Scientist: The binder covers a patch of helices and loops, rich in glycine and hydrophobic side chains, on a DUF1311 domain-containing protein from Paracoccaceae. The target sequence is: MRRLLLAATMASVGAAAQAQTVDFDPAVAQSCLDRGDAGACIGLAADHCMLVTPGGGSTAGMGFCLRAELDWWDAALNTAYRQMVAQARRIDASEGGTPDRPSDIEALRAMQRAWIAYRDATCSYEELQWWGGTGAHGAGLSCRLQLTAAQTLRLRAMIYHE

The starting design is a 77-residue minibinder: MKLRDIYRNPDLSMEEVVEVYRENGFEVVEIKIVKKKGRYFYHSYMPDGTIAETLLPLRITPEEASKKRIPGVKIVM

Structure prediction before any mutation:
């Protein structure tokens, strides 16, 4: 309704149309991963964001911080998936004479499609456990964060370097 | 337990949620019990009036909840 509006602060604090600003630091996640802590790194940057962002412990602040780390992992997943596609194509090219070997690229694509469906269904089910409360959004974000990060790490572990 | 872990543990009591906030450096001073579409929820409030975890499901009756004693927390209907 009324955003950035002129008069009294009639709208709730979050009425502005501006991009939400949180103190999200991707180095928190990246430094953890560089130490080899793997799955223990999931959520750390969001946790840090909640502590350092003004209002980060509120329902809205937690949601913004969870979204920020989720977006970071989603970009990481897309990068890892592109690397896996390139690798799968190289494997198919080198295995062209191997009898009855399934297509590597087709299997990769099938796995990722199944993962997307699993993520969406699982996170919808977790949201349902909060039905009627505003915690459903946070539960959905937390679920998506966990699953997206885990899939990113799974793909990274399969990538051959060199 | 981190704040985001509240979302992965929907069976936490009001007391346990307050403790998770306090362990993470956030104070809760008031819980308001609210009814929405026939179900009971609660809001937790920080000293500056900021809402911590809006509309969490109430796991006990509102009568039981109003009688709880959580140090430093005012519970209101």
């Amino acid at each position: 309704m009324r955003r950035l509006l002129l008069a009294a602060t009639m709208a709730s604090v979050g009425a502005a149309a501006q991009a939400q600003t949180v103190d999200f630091d991707p180095a928190v996640a990246q430094s953890c991963l560089d130490r080899g802590d793997a799955g223990a790194c999931i959520g750390l940057a969001a946790d840090h964001c909640m502590l350092v962002t003004p209002g980060g412990g509120s329902t809205a602040g937690m949601g913004f911080c969870l979204r920020a780390e989720l977006d970071w992992w989603d970009a990481a997943l897309n990068t890892a998936y592109r690397q896996m596609v390139a690798q799968a194509r190289r494997i198919d090219a080198s295995e062209g004479g191997t009898p009855d070997r399934p297509s590597d690229i087709e299997a990769l694509r099938a796995m990722q499609r199944a993962w997307i469906a699993y993520r969406d269904a699982t996170c919808s089910y977790e949201e349902l456990q909060w039905w009627g409360g505003t915690g459903a959004h946070g539960a959905g974000l937390s679920c998506r964060l966990q699953l997206t990060a885990a899939q990113t790490l799974r793909l990274r572990a399969m990538i051959y370097h060199e | 337990m981190k704040l985001r872990d509240i979302y992965r543990n929907p069976d936490l009591s009001m007391e346990e949620v307050v403790e998770v906030y306090r362990e993470n450096g956030f104070e809760v001073v008031e819980i308001k019990i609210v009814k929405k579409k026939g179900r009971y929820f609660y809001h937790s409030y920080m000293p500056d009036g900021t809402i911590a975890e809006t509309l969490l499901p109430l796991r006990i009756t509102p009568e039981e909840a109003s009688k709880k004693r959580i140090p430093g927390v005012k519970i209101v209907m």

How do they fit together?

Colleague: The binder's first helix lies against target M50, M62 and L66. Its third strand runs past target T59 and the loop from W131 to T134, beside W130. All the structures and changes in binding here come from computation, and none from measurement.

Scientist: Take M14P. Binder M14, in the second helix, makes no lasting contact with the target.

Colleague: Predicted affinity increases greatly, and this becomes the parent sequence. P14 makes no lasting contact either. Elsewhere, binder Y7, K37 and E53 gain contacts with target S142, G132 and T134, respectively, while binder R39 loses its hydrogen bond to target W131. Proline often suits the beginning of a helix, so it may steady the fold, but that is an inference.

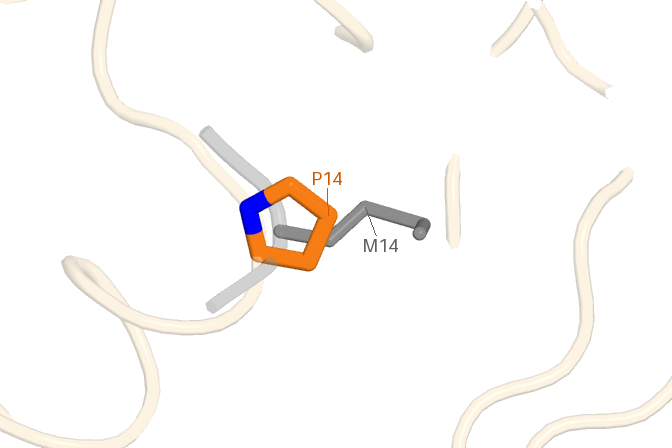
M14P, with the old side chain gray and the new one orange; target residues, blue in the close-ups, are too distant to appear here. Each close-up shows one of several predicted models, with close polar atoms joined by dashes; only those that persist from model to model count as bonds in the text.

Scientist: What about R4L, in the first helix? Binder R4 forms a salt bridge with target D47, hydrogen-bonds to the backbone of I42 and G43, and leans on L66.

Colleague: Predicted affinity is essentially unchanged, so R4 stays. Leucine gives up the polar bonds but still touches target G43, D47 and L66, and adds M50. Hydrophobic contact probably makes up for the loss.

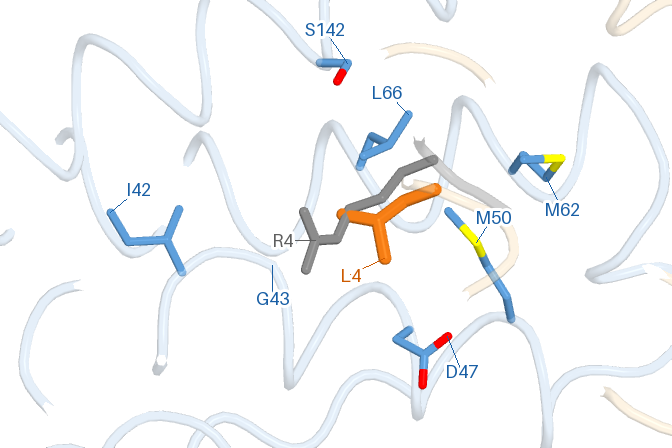
R4L beside target I42, G43, D47, M50 and L66.

Scientist: Binder Y21, in the second helix, rests against target G57 and hydrogen-bonds to its backbone. What does Y21L do?

Colleague: It leaves predicted affinity about where it was, and is not kept. Leucine has no hydroxyl and only grazes G57, while binder F26 picks up target G56. The hydrogen bond seems dispensable.

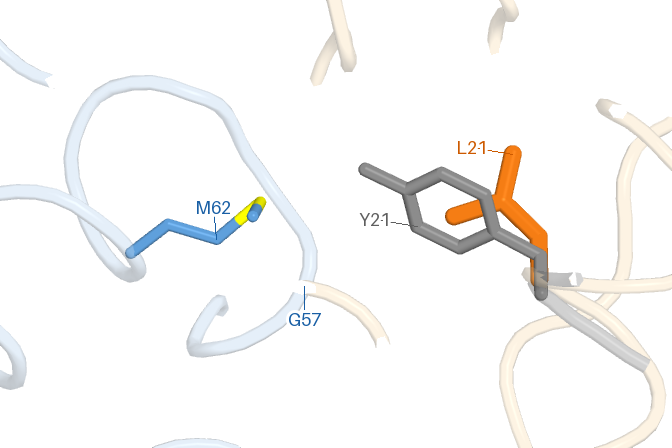
Y21L with target G57 and M62.

Scientist: And D48A? That binder loop residue just brushes target G55.

Colleague: There is no appreciable change in predicted affinity, and the parent sequence stands. Alanine loses even that faint contact, which suggests the aspartate contributes little.

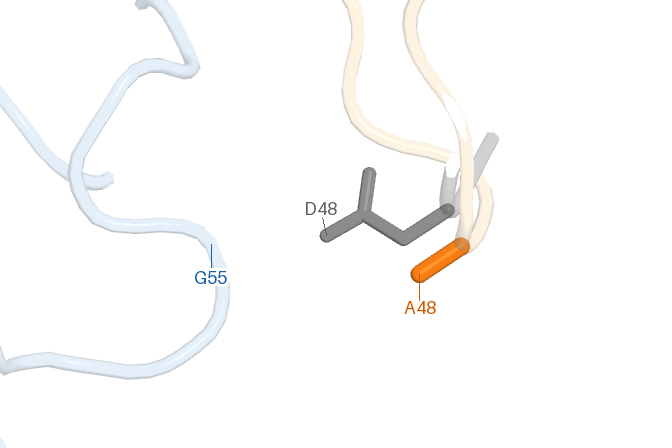
D48A near target G55.

Scientist: Consider K36L+E53K. Binder K36, in the first strand, skims target G132 to T134. E53, in the third, bonds through its backbone to target T59, touches G133, and hydrogen-bonds to both the side chain and backbone of T134.

Colleague: The pair is predicted to destabilize the complex severely, and is dropped. L36 still skims G132, but K53 retains only the bond to T59. Lysine cannot accept hydrogen bonds as a carboxylate does, so losing T134 is a plausible cause, though K36L may contribute.

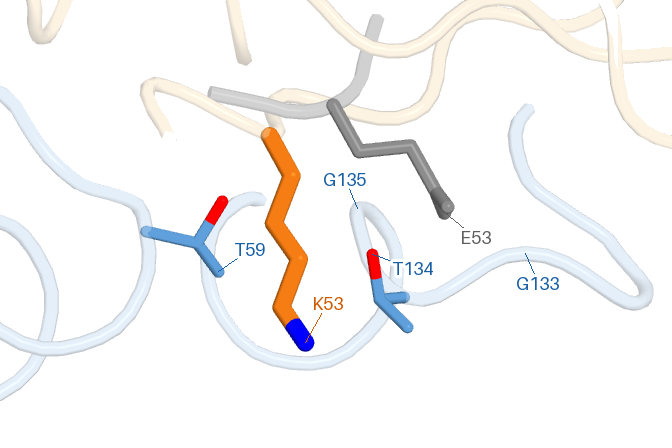
E53K with target T59, G133, T134 and G135.

Scientist: Binder I51, also in the third strand, makes a backbone-to-backbone hydrogen bond with target T59. How does I51V fare?

Colleague: Predicted affinity holds level, and I51 remains. Valine preserves the bond, as one might expect of another branched residue that favors strands.

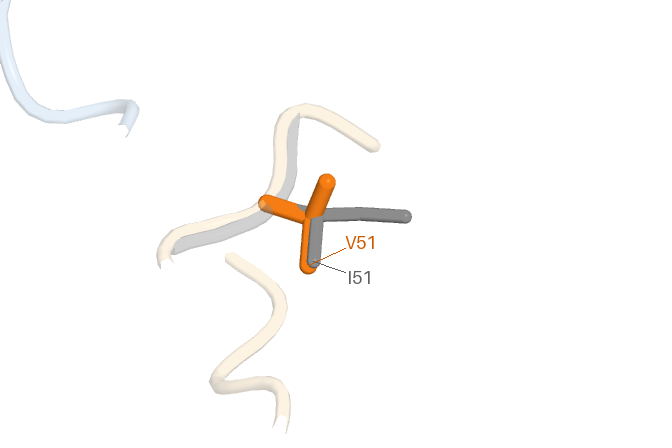
I51V, with no target residue near enough to draw.

Scientist: What if that position changes along with the first helix, in Y7W+I51K? Binder Y7 nestles among target M62, L66, W130, G135, G138, A139 and S142, with a backbone hydrogen bond to W130.

Colleague: Predicted affinity is far lower, so neither mutation is retained. W7 keeps M62, L66 and G138 but trades the rest for T59 and G63. Both K51 and binder E53 lose their backbone bonds to T59. The larger ring may fit poorly, or the lysine may unsettle the strand; this variant cannot separate the two.

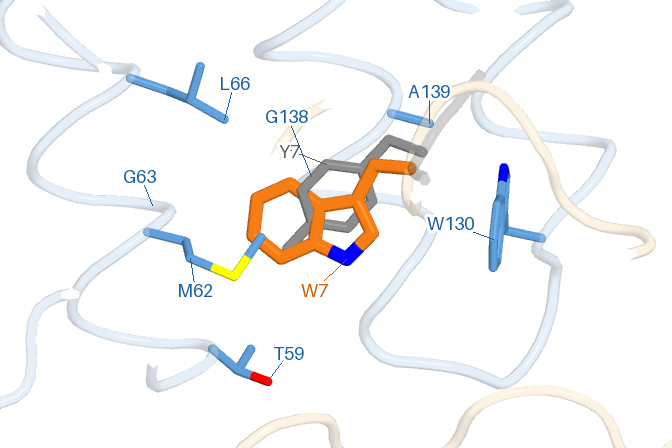
Y7W among target T59, M62, L66, W130, G138 and A139.

Scientist: Then there is L3W+A52L. Binder L3, in the first helix, sits against target M50 and M62, and A52, in the third strand, lightly touches G57 to T59.

Colleague: Predicted affinity decreases sharply, and the variant is set aside. The prediction cannot place the binder reliably, so there are no new contacts to interpret. Both side chains grow, and crowding at either site is only a guess.

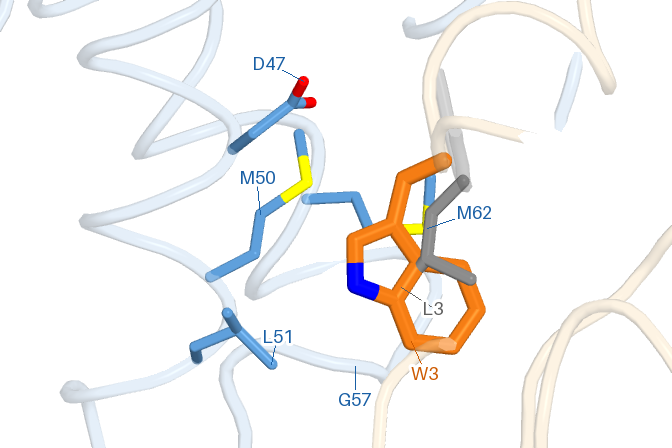
L3W with target D47, M50, L51, G57 and M62.

Scientist: Binder N24, in the second helix, has a glancing contact with target L51. What happens with N24Y?

Colleague: It is predicted to destabilize the complex, so N24 stays. Tyrosine does settle against L51, but binder M46 loses target G57 and binder T54 loses target W130. The bulkier residue may shift the binder at a cost elsewhere.

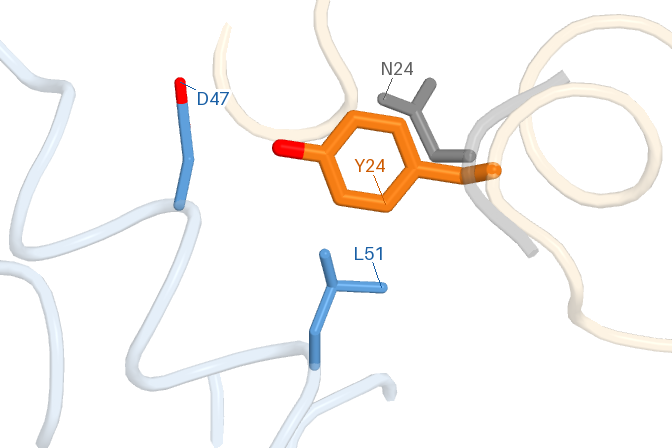
N24Y beside target D47 and L51.

Scientist: How about R8E+K37R? Binder R8, in the first helix, forms a salt bridge with target E126, and K37, in a loop, lies against G132.

Colleague: Predicted affinity is much the same, and the parent sequence is unchanged. E8 loses the bridge and merely grazes target S142 and Q146, while R37 touches W131 as well as G132. Either the bridge matters little or the two mutations offset each other.

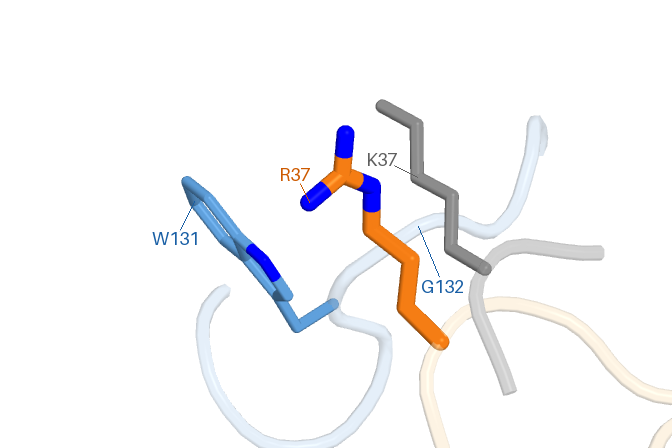
K37R beside target W131 and G132.

Scientist: Binder K2, just before the first helix, touches target D47. Does K2H matter?

Colleague: Predicted affinity hardly moves, so K2 is retained. Histidine adds a hydrogen bond to D47, while binder Y7 loses its backbone bond to target W130. A new polar bond may gain little where water competes for it.

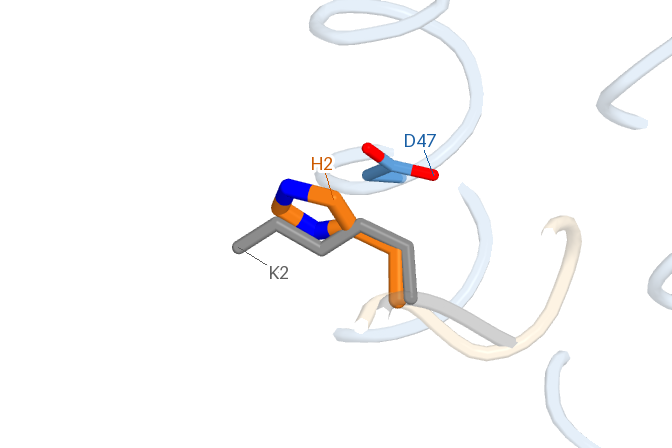
K2H next to target D47.

Scientist: In I6L+R39L, binder I6, in the first helix, starts against target W130, and R39, in the second strand, just reaches W131. What follows?

Colleague: Predicted affinity decreases, and both are discarded. L6 only skims W130, L39 has no lasting contact, and binder Y7 and T54 each lose an interaction with W130. A looser fit around that tryptophan could be responsible, though neither mutation is tested alone.

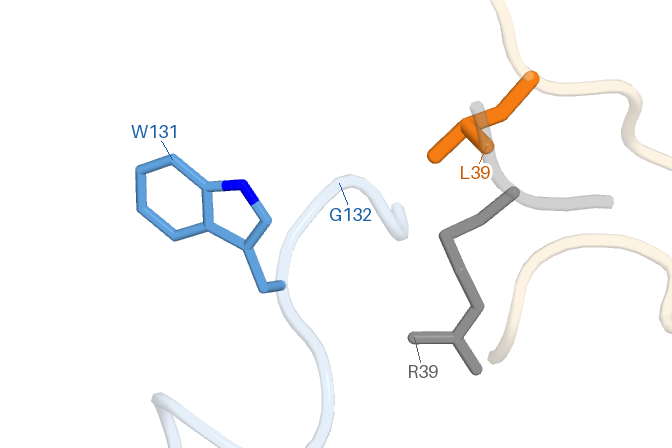
R39L near target W131 and G132.

Scientist: Binder L55, in the third strand, also rests on target W130. What about L55F?

Colleague: Predicted affinity is lower, and L55 stays. Phenylalanine still meets W130, but binder T54 loses it and binder R4 loses its bond to target G43. A rigid ring may fit less comfortably here than leucine.

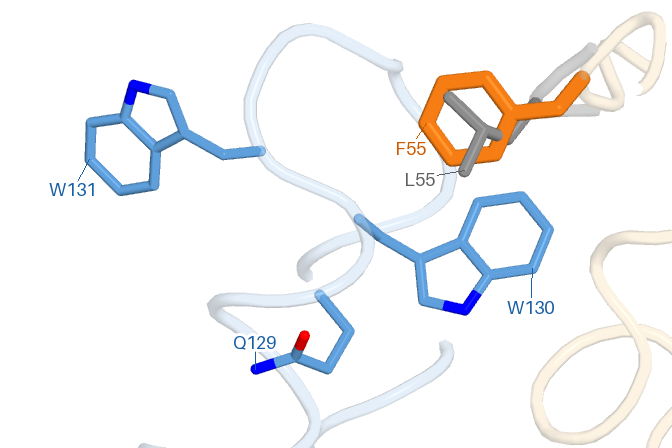
L55F with target Q129, W130 and W131.

Scientist: Take I51Y+P71E. Binder I51 has that backbone bond to target T59, and P71, in a loop, has no persistent target contact.

Colleague: Together they are predicted to stabilize the complex, and both join M14P in the parent sequence. Y51 keeps the bond and E71 stays clear of the target, so the contacts do not explain the gain or say which mutation supplies it.

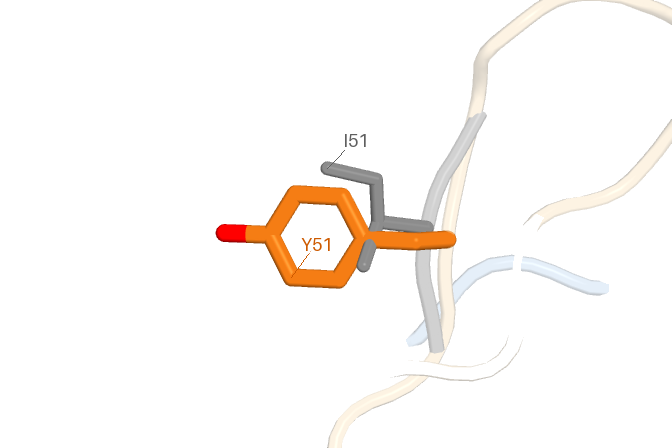
I51Y, with no target residue close enough to be shown.

Scientist: What does Y7V+L55Y do? Binder Y7 lies among target M62, L66, G135, G138, A139 and S142 and bonds to W130, which L55 touches.

Colleague: Predicted affinity decreases, so the pair is left behind. V7 keeps only G138 and the backbone bond to W130. Y55 still touches W130 and adds hydrogen bonds to the backbone of W130 and W131. Valine probably leaves the site underfilled, but an aromatic ring at binder position 55 is also unfavorable in L55F, so both may contribute.

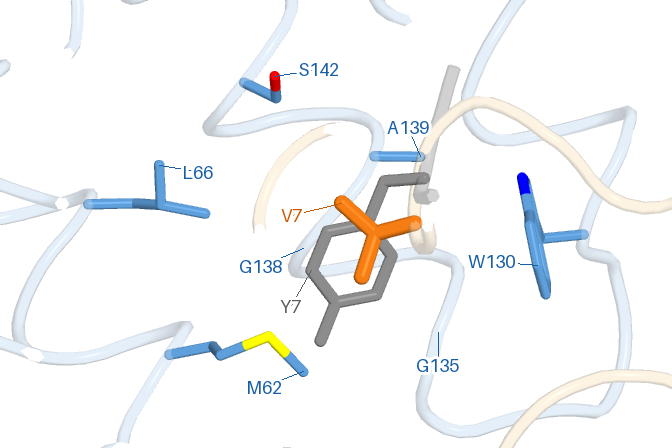
Y7V with target M62, L66, W130, G138, A139 and S142.

Scientist: And F41N+E53D? Binder F41, in the second strand, covers target G132 and G133, while E53 bonds to T59 and T134.

Colleague: There is a large decrease in predicted affinity, and the parent sequence stands. N41 scarcely reaches the glycines. D53 keeps a bond to T134 but loses those to its backbone and to T59. Aspartate has the same charge with less reach, so length may matter, although losing the ring could hurt as well.

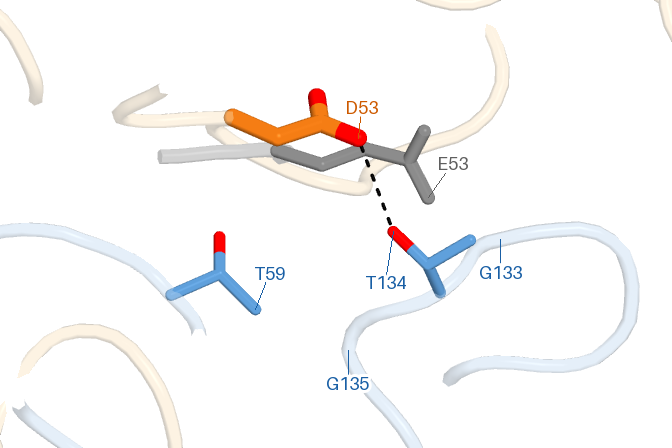
E53D with target T59, G133, T134 and G135.

Scientist: Binder F26, in a loop, contacts target M50, L51 and G57, and A52 lies against S58. How does F26Y+A52S turn out?

Colleague: Predicted affinity increases, and both mutations are carried forward. Y26 stays against G57 and hydrogen-bonds to the backbone of M50 and G57, while S52 keeps S58. Binder R4, I6 and N24 gain target M50, M62 and L51, respectively, though binder Y7 and P10 shed some interactions. The tyrosine hydroxyl plausibly satisfies exposed backbone groups, but the serine may share the credit.

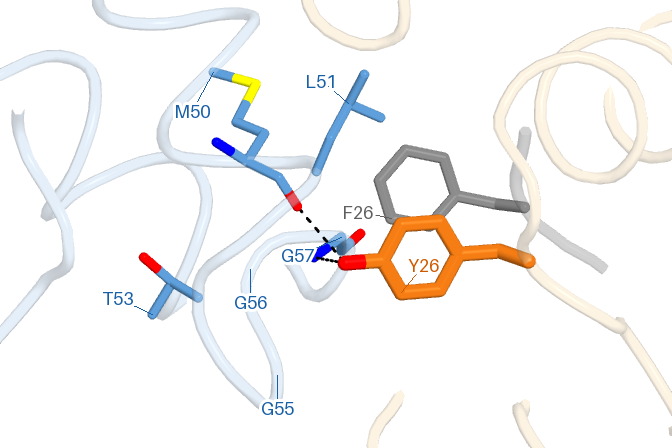
F26Y among target M50, L51, G56 and G57.

Scientist: Which design comes out best overall?

Colleague: That one, carrying M14P+F26Y+I51Y+A52S+P71E. Its predicted affinity is far higher than the starting design's, and its interface is modelled with confidence, including a hydrogen bond from binder Y51 to target T134. Its sequence is: MKLRDIYRNPDLSPEEVVEVYRENGYEVVEIKIVKKKGRYFYHSYMPDGTYSETLLPLRITPEEASKKRIEGVKIVM

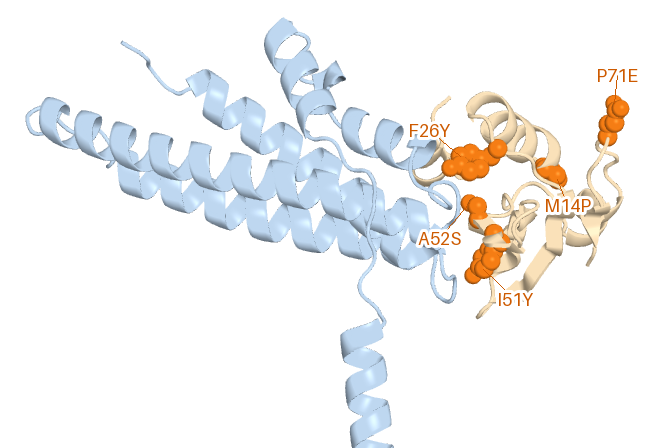
The final complex, with the target pale blue, the binder pale orange and side chains that differ from the start as orange spheres.

Scientist: So what does this target want from a binder?

Colleague: The predictions favor a first helix with L3 and Y7 against the hydrophobic patch around target M62, and a third strand whose backbone bonds to target T59 through positions 51 and 53. The glycine-rich loops suit rings that lie against them and polar groups that meet their backbone: binder F41 over target G133, binder E53 reaching target T134, and binder Y26 at target G57. Much of this comes from paired mutations, so individual roles remain uncertain.

Binder position 4 accepts arginine or leucine, and positions 2, 21 and 48 tolerate the replacements tried. The predictions also favor proline at position 14, away from the target, and Y51 together with E71. They argue against aromatic rings at binder positions 24 and 55 and, more tentatively, against extra bulk at 3 and 52, resizing Y7, or changing the charge or length of E53.